# Fitting a minibinder to a Marinimicrobia thioesterase

An aspartate closes the chain of our target, a thioesterase from a Marinimicrobia bacterium, and places negative charge right beside a stretch of hydrophobic side chains. That mixed surface faced an 88-residue minibinder. Every structure and outcome here was computed, so what you hear about binding is a prediction and was never measured.

The target sequence: MIQFCFMIHPGFNFKISSILNHKDLRKEDFEFISSIDTRWRDMDAIQHVNNATILSYYETVRVEFLGRLGFSLVKRQSNGVILASMQIDYFSQISHPSKIHVGCRITRIGTKSFDLCSALFSELSEYPISAGKFVLVTFDYINQKTIPISKSIKDSYLPFID

The starting binder: KIVPLTTSSGERVTVDLDRFSDEYEELVPELRQDAPEAIASLRAAYDAFVSAFENGRTDDERLEAVKELIRAYRRAQVIQLKARRARQ

In silico complex, binder last:
């Protein structure tokens, strides 16, 4: 009985990006950054900006970023985008008044989806207040189907080196 | 060269030094074409990384040099993207 012996090379899954995590993001990691001023109404009863409001800061800047890439965000169009999932880390709390800087970076491209890395910064620290990964799907709202990744998304693709 | 590091805080990190050298050697020629202004700072971070592993520095210093090299790679990528767009 002859059994094939195959050589299994030790899989080194070393990735340069594994040394840093979302806490290590800095404003300089983002080509696109935009800012939002907080409002008193953004705070909850314990006088910190509510986590649900943080999501709205992410969304506001993401809408601006996608608009620059040619996606319309005010009506149904053939070149739309759907948010499929998100994973968000909250590292610190902020209070009003604050100026919040939000960065956007496209870090993965699939056939009809892409990942947006986004992080929030105050002017008081180089460290992020929050960071996350947002999975977006390009979608034709008129024909109700997913569509291929646009050239504008491909031209903005900026993966973390691995 | 796979190097385990243990920081003074007890954090354990394993680093593949060759992966960093390979990335540097791939990136510099691209930057020479696309964004030569990014090369000086990238080289400085790379030289510090090499020095941290050849001269018997502490594991804290080595990990910091690795993190700073990663940041230099990321900065260079952003500069490269901006330069490509400016040529459109």
């Amino acid at each position: 009985m002859i059994q094939f012996c195959f050589m299994i090379h030790p899989g080194f899954n070393f990735k340069i990006s594994s040394i840093l995590n979302h806490k290590d993001l800095r404003k300089e990691d983002f080509e696109f950054i935009s800012s939002i001023d907080t409002r008193w109404r953004d705070m909850d009863a314990i006088q910190h900006v509510n986590n649900a409001t943080i999501l709205s800061y992410y969304e506001t800047v993401r809408v601006e970023f996608l608009g620059r890439l040619g996606f319309s965000l005010v009506k149904r169009q053939s070149n739309g985008v759907i948010l499929a999932s998100m994973q968000i880390d909250y590292f610190s709390q902020i209070s009003h008044p604050s100026k919040i800087h939000v960065g956007c970076r496209i870090t993965r491209i699939g056939t009809k989806s892409f990942d947006l890395c986004s992080a929030l910064f105050s002017e008081l620290s180089e460290y992020p207040i929050s960071a996350g990964k947002f999975v977006l799907v390009t979608f034709d709202y008129i024909n109700q189907k997913t569509i291929p990744i646009s050239k504008s998304i491909k031209d903005s693709y900026l993966p973390f080196i691995d | 060269k796979i190097v385990p590091l243990t920081t003074s805080s007890g954090e354990r990190v394993t680093v593949d030094l060759d992966r960093f050298s390979d990335e540097y050697e791939e990136l510099v020629p691209e930057l020479r074409q696309d964004a030569p202004e990014a090369i000086a700072s990238l080289r400085a971070a790379y030289d510090a990384f090499v020095s941290a592993f050849e001269n018997g520095r502490t594991d804290d210093e080595r990990l910091e040099a690795v993190k700073e090299l990663i940041r230099a790679y990321r900065r260079a990528q952003v500069i490269q993207l901006k330069a490509r767009r400016a040529r459109q």

The binder's third helix ran across the site. Its V66, K67 and I70 met the target's I19 and L20, while its R71, R75 and R85 formed salt bridges with the target's D24, E28 and E31. From the first helix, R19 and F20 reached the target's F14 and I16.

At each step, mutations were made in the best binder so far, the incumbent, and judged against it.

## 1. Y73R/R74Q

With Y73R/R74Q, both in the third helix, the modelled interface deteriorated. Binder residue 73 traded contact with the target's I161 for a hydrogen bond to the backbone of D162, the terminal aspartate. Glutamine 74 left the target's L20 and D29 and hydrogen-bonded to its R105 and I161 backbone. The pose shifted, and the new bonds apparently did not repay the lost packing.

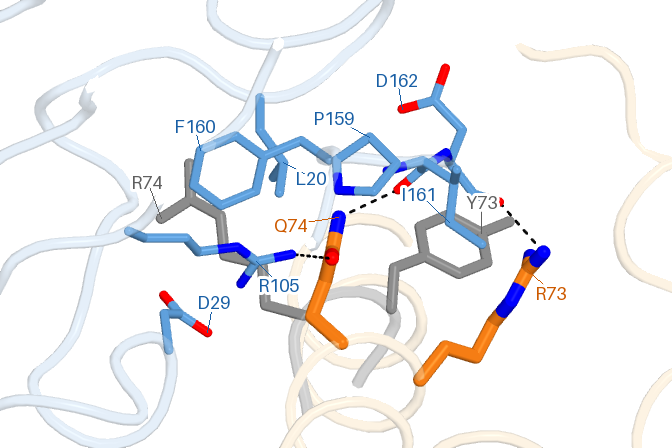
Y73R/R74Q near the target's L20, D29, R105, I161 and D162, with old side chains gray, new ones orange and target residues blue. Here and below, any dashes link polar atoms that lie close in one sampled model; some don't hold up in repeat predictions, and the text doesn't count them.

## 2. D16Y/I70L

The modelled interface deteriorated under D16Y/I70L. On the binder's second strand, tyrosine lost the aspartate's contact with the target's F14. Leucine 70 kept the target's I19 and reached I161, but gave up I16 and L20. Isoleucine's branching may suit that patch better, though either mutation could have been responsible.

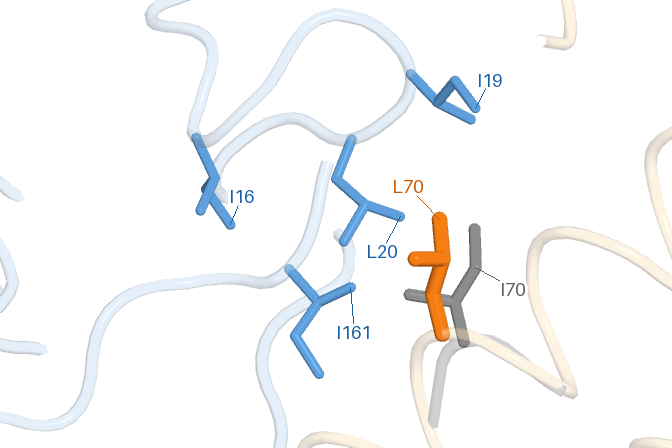
I70L among the target's I16, I19, L20 and I161.

## 3. F20S/V78T

F20S/V78T made the modelled interface deteriorate. The binder's phenylalanine had rested against the target's F14 and I16, whereas serine only grazed G11 and F12. In a shifted pose, threonine 78 left the target's D29 and E31 for L158 and a hydrogen bond to R105. Losing a large hydrophobic ring was a plausible cost.

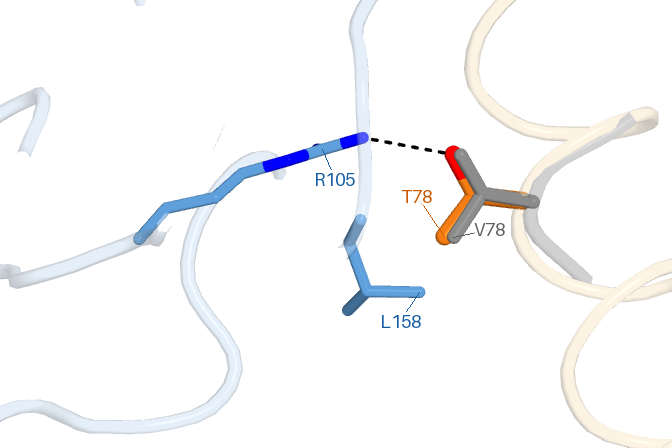
V78T beside the target's R105 and L158, with the old binder laid onto the new pose.

## 4. Y73R/R74L

Y73R/R74L left the modelled interface about level. Arginine 73 merely brushed the target's I161 and D162, and leucine 74 kept F160 while releasing L20 and D29. Now recall step 1, which differed only in having glutamine at 74. Leucine fared better in that background, perhaps because a nonpolar side chain suits the target's F160.

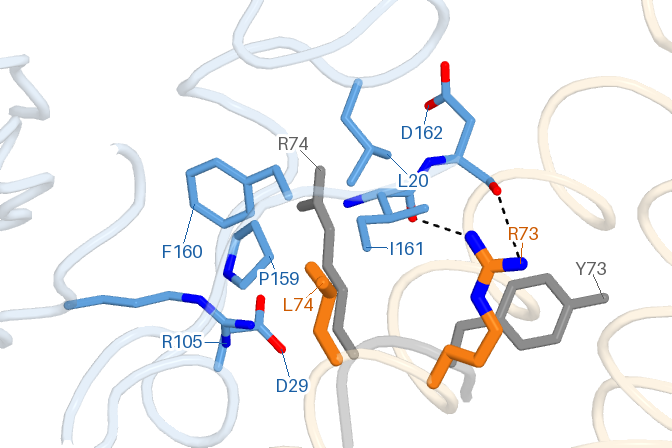
Y73R/R74L near the target's L20, D29, F160, I161 and D162.

## 5. R19I/R74E

After R19I/R74E, the modelled interface deteriorated sharply. No reliable pose emerged, so we can reason only from the old contacts. Isoleucine could not reproduce the side-chain hydrogen bond from the binder's R19 to the target's D162 backbone. Glutamate 74 would have brought negative charge toward the target's D29, a likely source of repulsion.

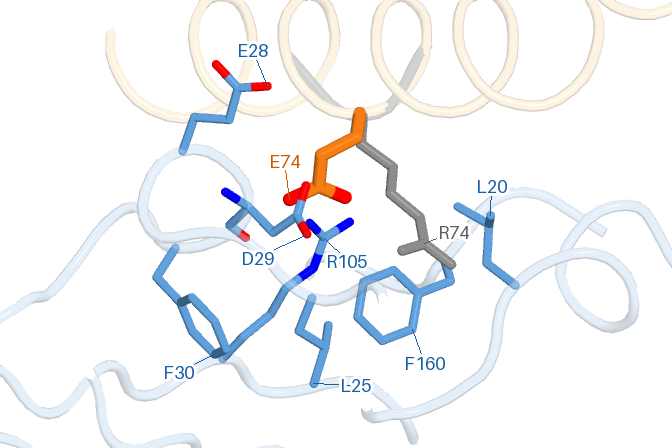
R74E near the target's L20, E28, D29 and F160, with the variant laid onto the incumbent's pose.

## 6. R19L/Q77I

The pair R19L/Q77I caused the modelled interface to deteriorate. The binder's Q77 had hydrogen-bonded to the target's R105 and P159 backbone while touching L158 and I161. Isoleucine, unable to make those bonds, ended up at the target's I8 and H9, and leucine 19 moved to its F12 and K15. Removing both polar anchors may have let the binder slide.

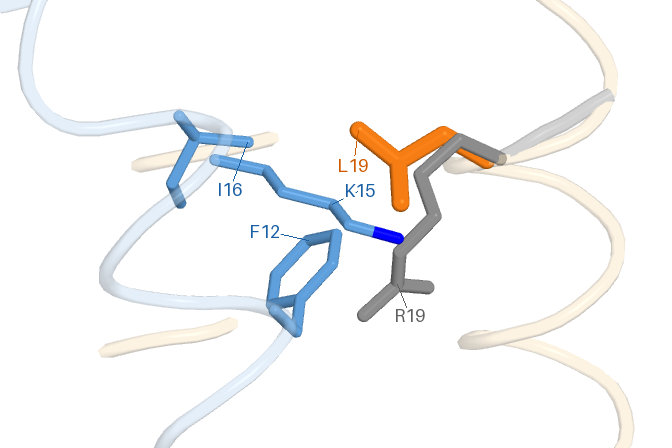
R19L near the target's F12, K15 and I16, with the old binder laid onto the new pose.

## 7. I2W/R74F

With I2W/R74F, the modelled interface deteriorated. Tryptophan, on the binder's first strand, lost the isoleucine's contact with the target's F12. Phenylalanine 74 kept the target's L20, D29 and F160 and added I16 and R105. Notice that broader contact did not ensure a better result, although we cannot separate the two mutations.

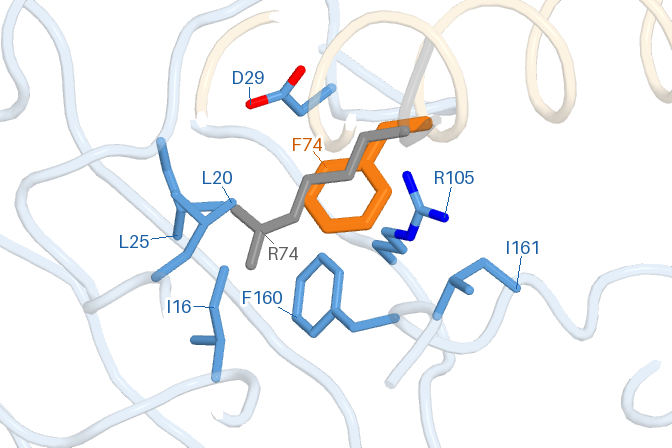
R74F among the target's I16, L20, D29, R105 and F160.

## 8. D16A/E23D

A steep deterioration of the modelled interface followed D16A/E23D. Alanine 16 only skimmed the target's F14 and its neighbours. In the first helix, the binder's E23 had reached the target's I16 and I161, but aspartate held no lasting contact, and the pose shifted. Aspartate kept the charge while being a carbon shorter, so reach may have mattered.

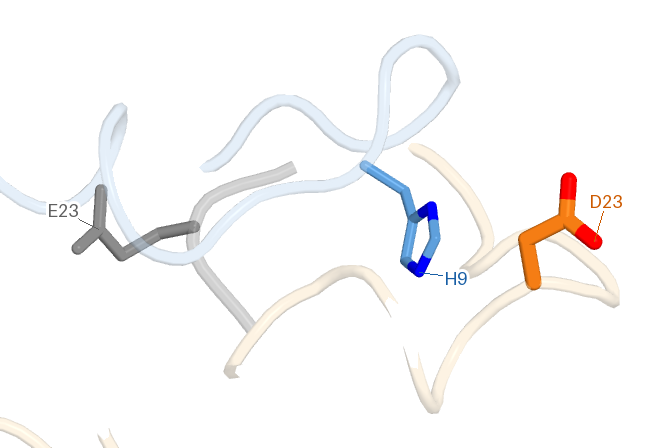
E23D and the target's H9, with the old binder laid onto the new pose.

## 9. F20P/R71F

The modelled interface deteriorated badly with F20P/R71F. Proline 20 lost the target's F14 and I16 and may have distorted the first helix. In the shifted pose, phenylalanine 71 lay against the target's L20, D24 and R26. It removed a like-charge pairing with R26, but also the salt bridge to D24.

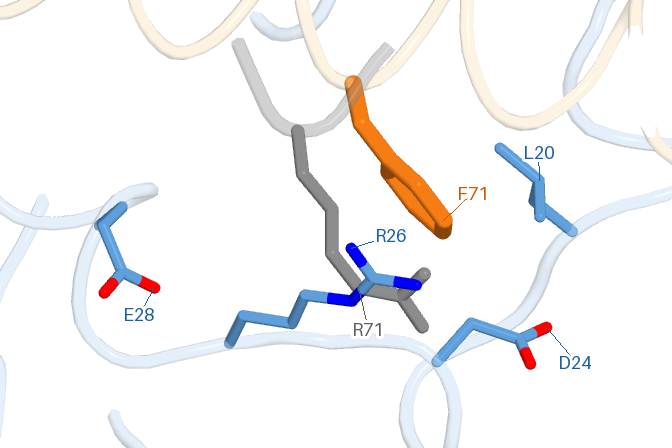
R71F beside the target's L20, D24, R26 and E28.

## 10. I2W/R71E

I2W/R71E brought a large deterioration in the modelled interface, and no dependable pose remained. Glutamate 71 might have welcomed the target's R26, but it would have faced D24, the arginine's former partner, with E28 and D29 nearby. I2W had accompanied a smaller loss in step 7, which cast suspicion on the charge reversal without proving it.

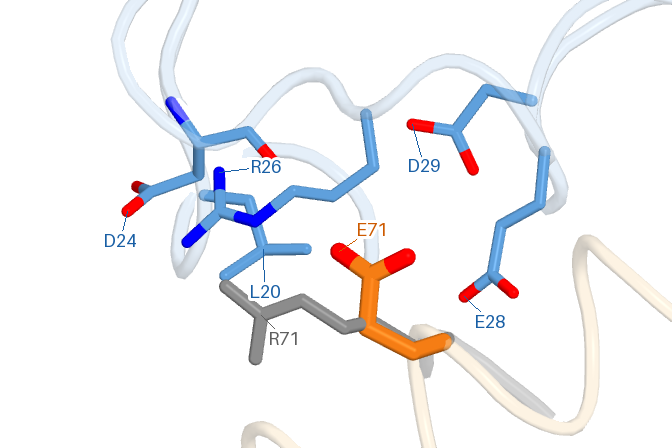
R71E near the target's D24, R26, E28 and D29, with the variant laid onto the incumbent's pose.

## 11. V15F/I70Y

Under V15F/I70Y, the modelled interface deteriorated heavily. On the second strand, phenylalanine 15 made fuller contact with the target's F14 than valine had. Tyrosine 70 kept the target's I16 and L20 but exchanged I19 for I161, and the pose moved. The added bulk may have been hard to accommodate. The starting binder remained the incumbent.

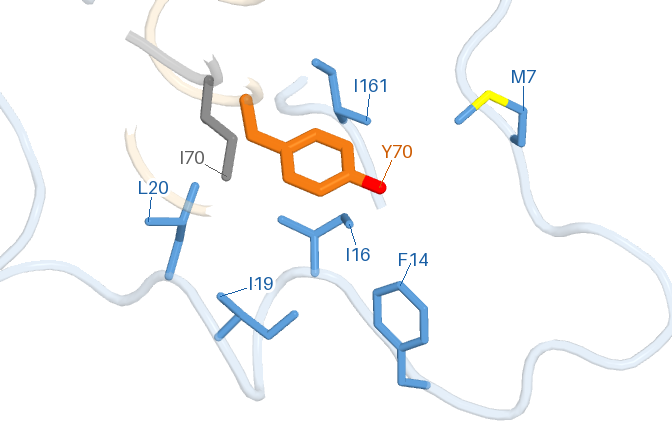
I70Y among the target's F14, I16, I19, L20 and I161.

## 12. Y73M/K82H

With Y73M/K82H, both in the third helix, the modelled interface improved. Methionine kept the tyrosine's contact with the target's I161, using a slimmer, more flexible side chain. Histidine stayed against the target's E31, as lysine had, and added a hydrogen bond to its backbone. Either could have helped, even as the binder's Q77 lost its bond to the target's P159. Both were carried forward in the new incumbent.

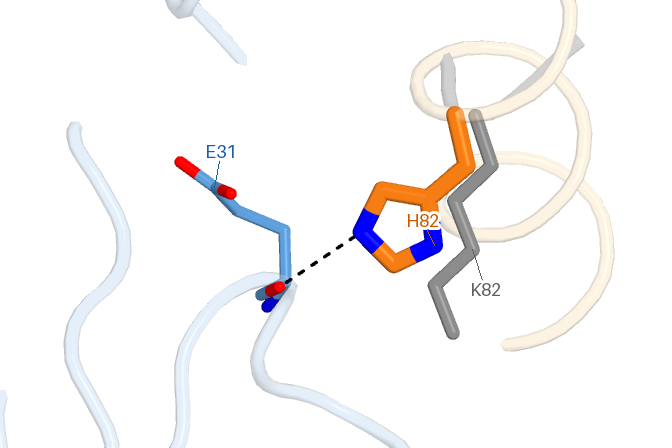
K82H beside the target's E31.

## 13. E23R/P29A

The modelled interface improved with E23R/P29A, both in the first helix. Arginine 23 retained the target's I16 and I161 and reached D162, whose backbone it hydrogen-bonded while the binder's R19 gave up that role. A long, positive side chain plausibly suited this acidic chain end. Residue 29 had no lasting target contact before or after, though alanine may have steadied the helix. The binder's Q77 also regained its bond to the target's P159, and this variant became the incumbent.

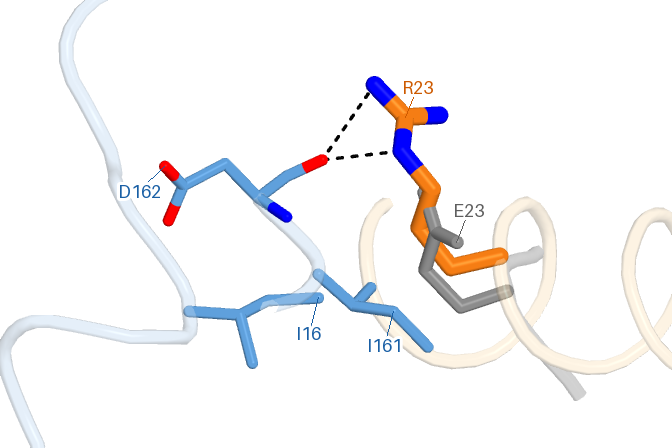
E23R against the target's I16, I161 and D162.

## 14. A40P/Q80W

A40P/Q80W left the modelled interface essentially unchanged. Residue 40, in the binder's second helix, stayed clear of the target. Tryptophan 80 reached the target's L158, which glutamine had not, yet this hydrophobic contact brought no net gain. The incumbent stayed.

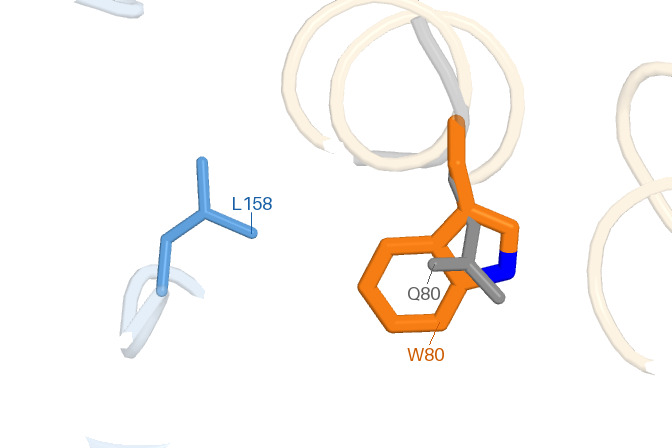
Q80W beside the target's L158.

## 15. E54Q/Q80W

The modelled interface held steady with E54Q/Q80W. Binder residue 54 sat in a loop and engaged the target in neither form, while tryptophan again met the target's L158. Seeing this with a different partner mutation suggested that the extra contact was worth little.

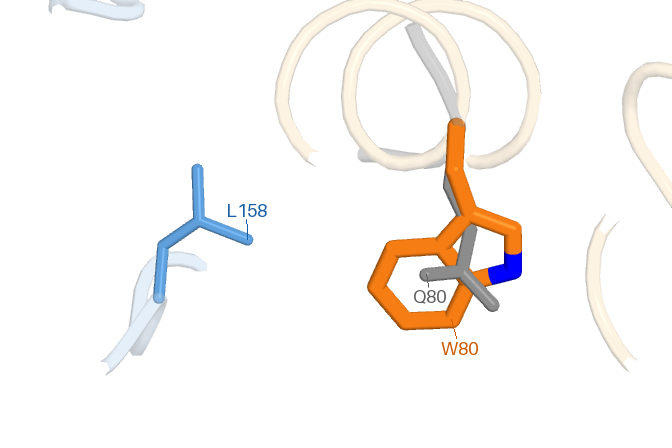
Q80W and the target's L158 in the E54Q/Q80W variant.

## 16. K1G/E54Q

K1G/E54Q made no appreciable difference to the modelled interface. Both binder positions lay in loops without lasting target contact, before or after, so removing their charges presumably went unfelt at the site.

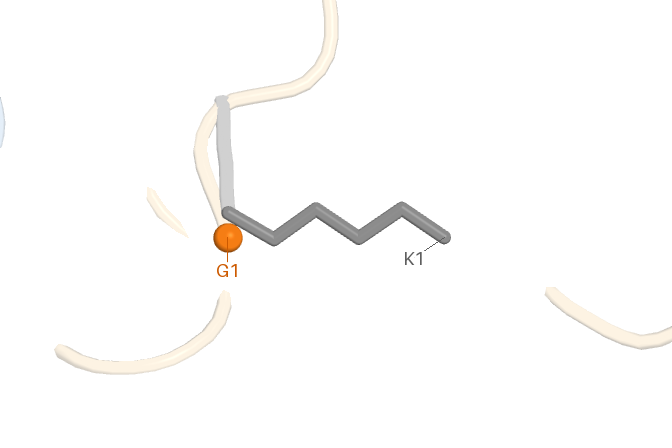
K1G, with no target residue close enough to be drawn.

## What the target asked for

The best design was the incumbent from step 13, carrying E23R/P29A/Y73M/K82H. Its interface was confidently modelled and improved on the start.

The final binder: KIVPLTTSSGERVTVDLDRFSDRYEELVAELRQDAPEAIASLRAAYDAFVSAFENGRTDDERLEAVKELIRAMRRAQVIQLHARRARQ

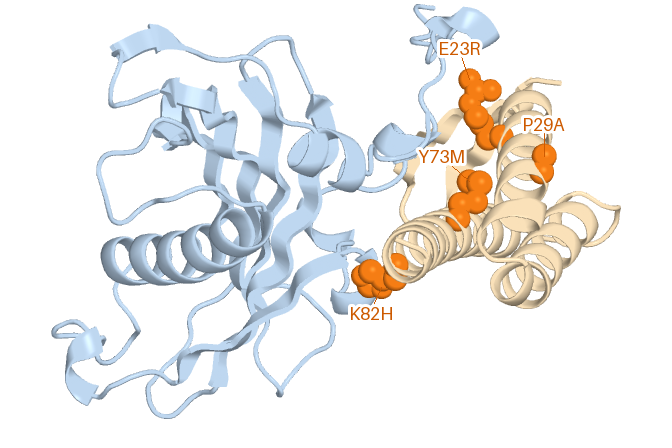
The whole final complex, with the target pale blue, the binder pale orange and side chains that differ from the start as orange spheres.

Because mutations came in pairs, most lessons about single positions were inferences. The predictions favored a hydrophobic centre, with the binder's F20, V66 and I70 covering the target's F14, I16, I19 and L20, and M73 against its I161.

Around that centre, they favored long, positive side chains: the binder's R23 at the target's D162, R71 at D24 and R85 at E31. They also favored hydrogen bonders, with the binder's R19 at the target's F14 backbone, Q77 at R105 and the P159 backbone, and H82 at the E31 backbone. Binder position 74, beside the target's F160, kept arginine, though leucine was tolerated alongside Y73R.

Extra bulk at binder position 80 earned nothing. The predictions went against variants that replaced F20, I70, R19 or Q77, shortened residue 23, or put acids at 71 or 74, facing the target's own acidic residues.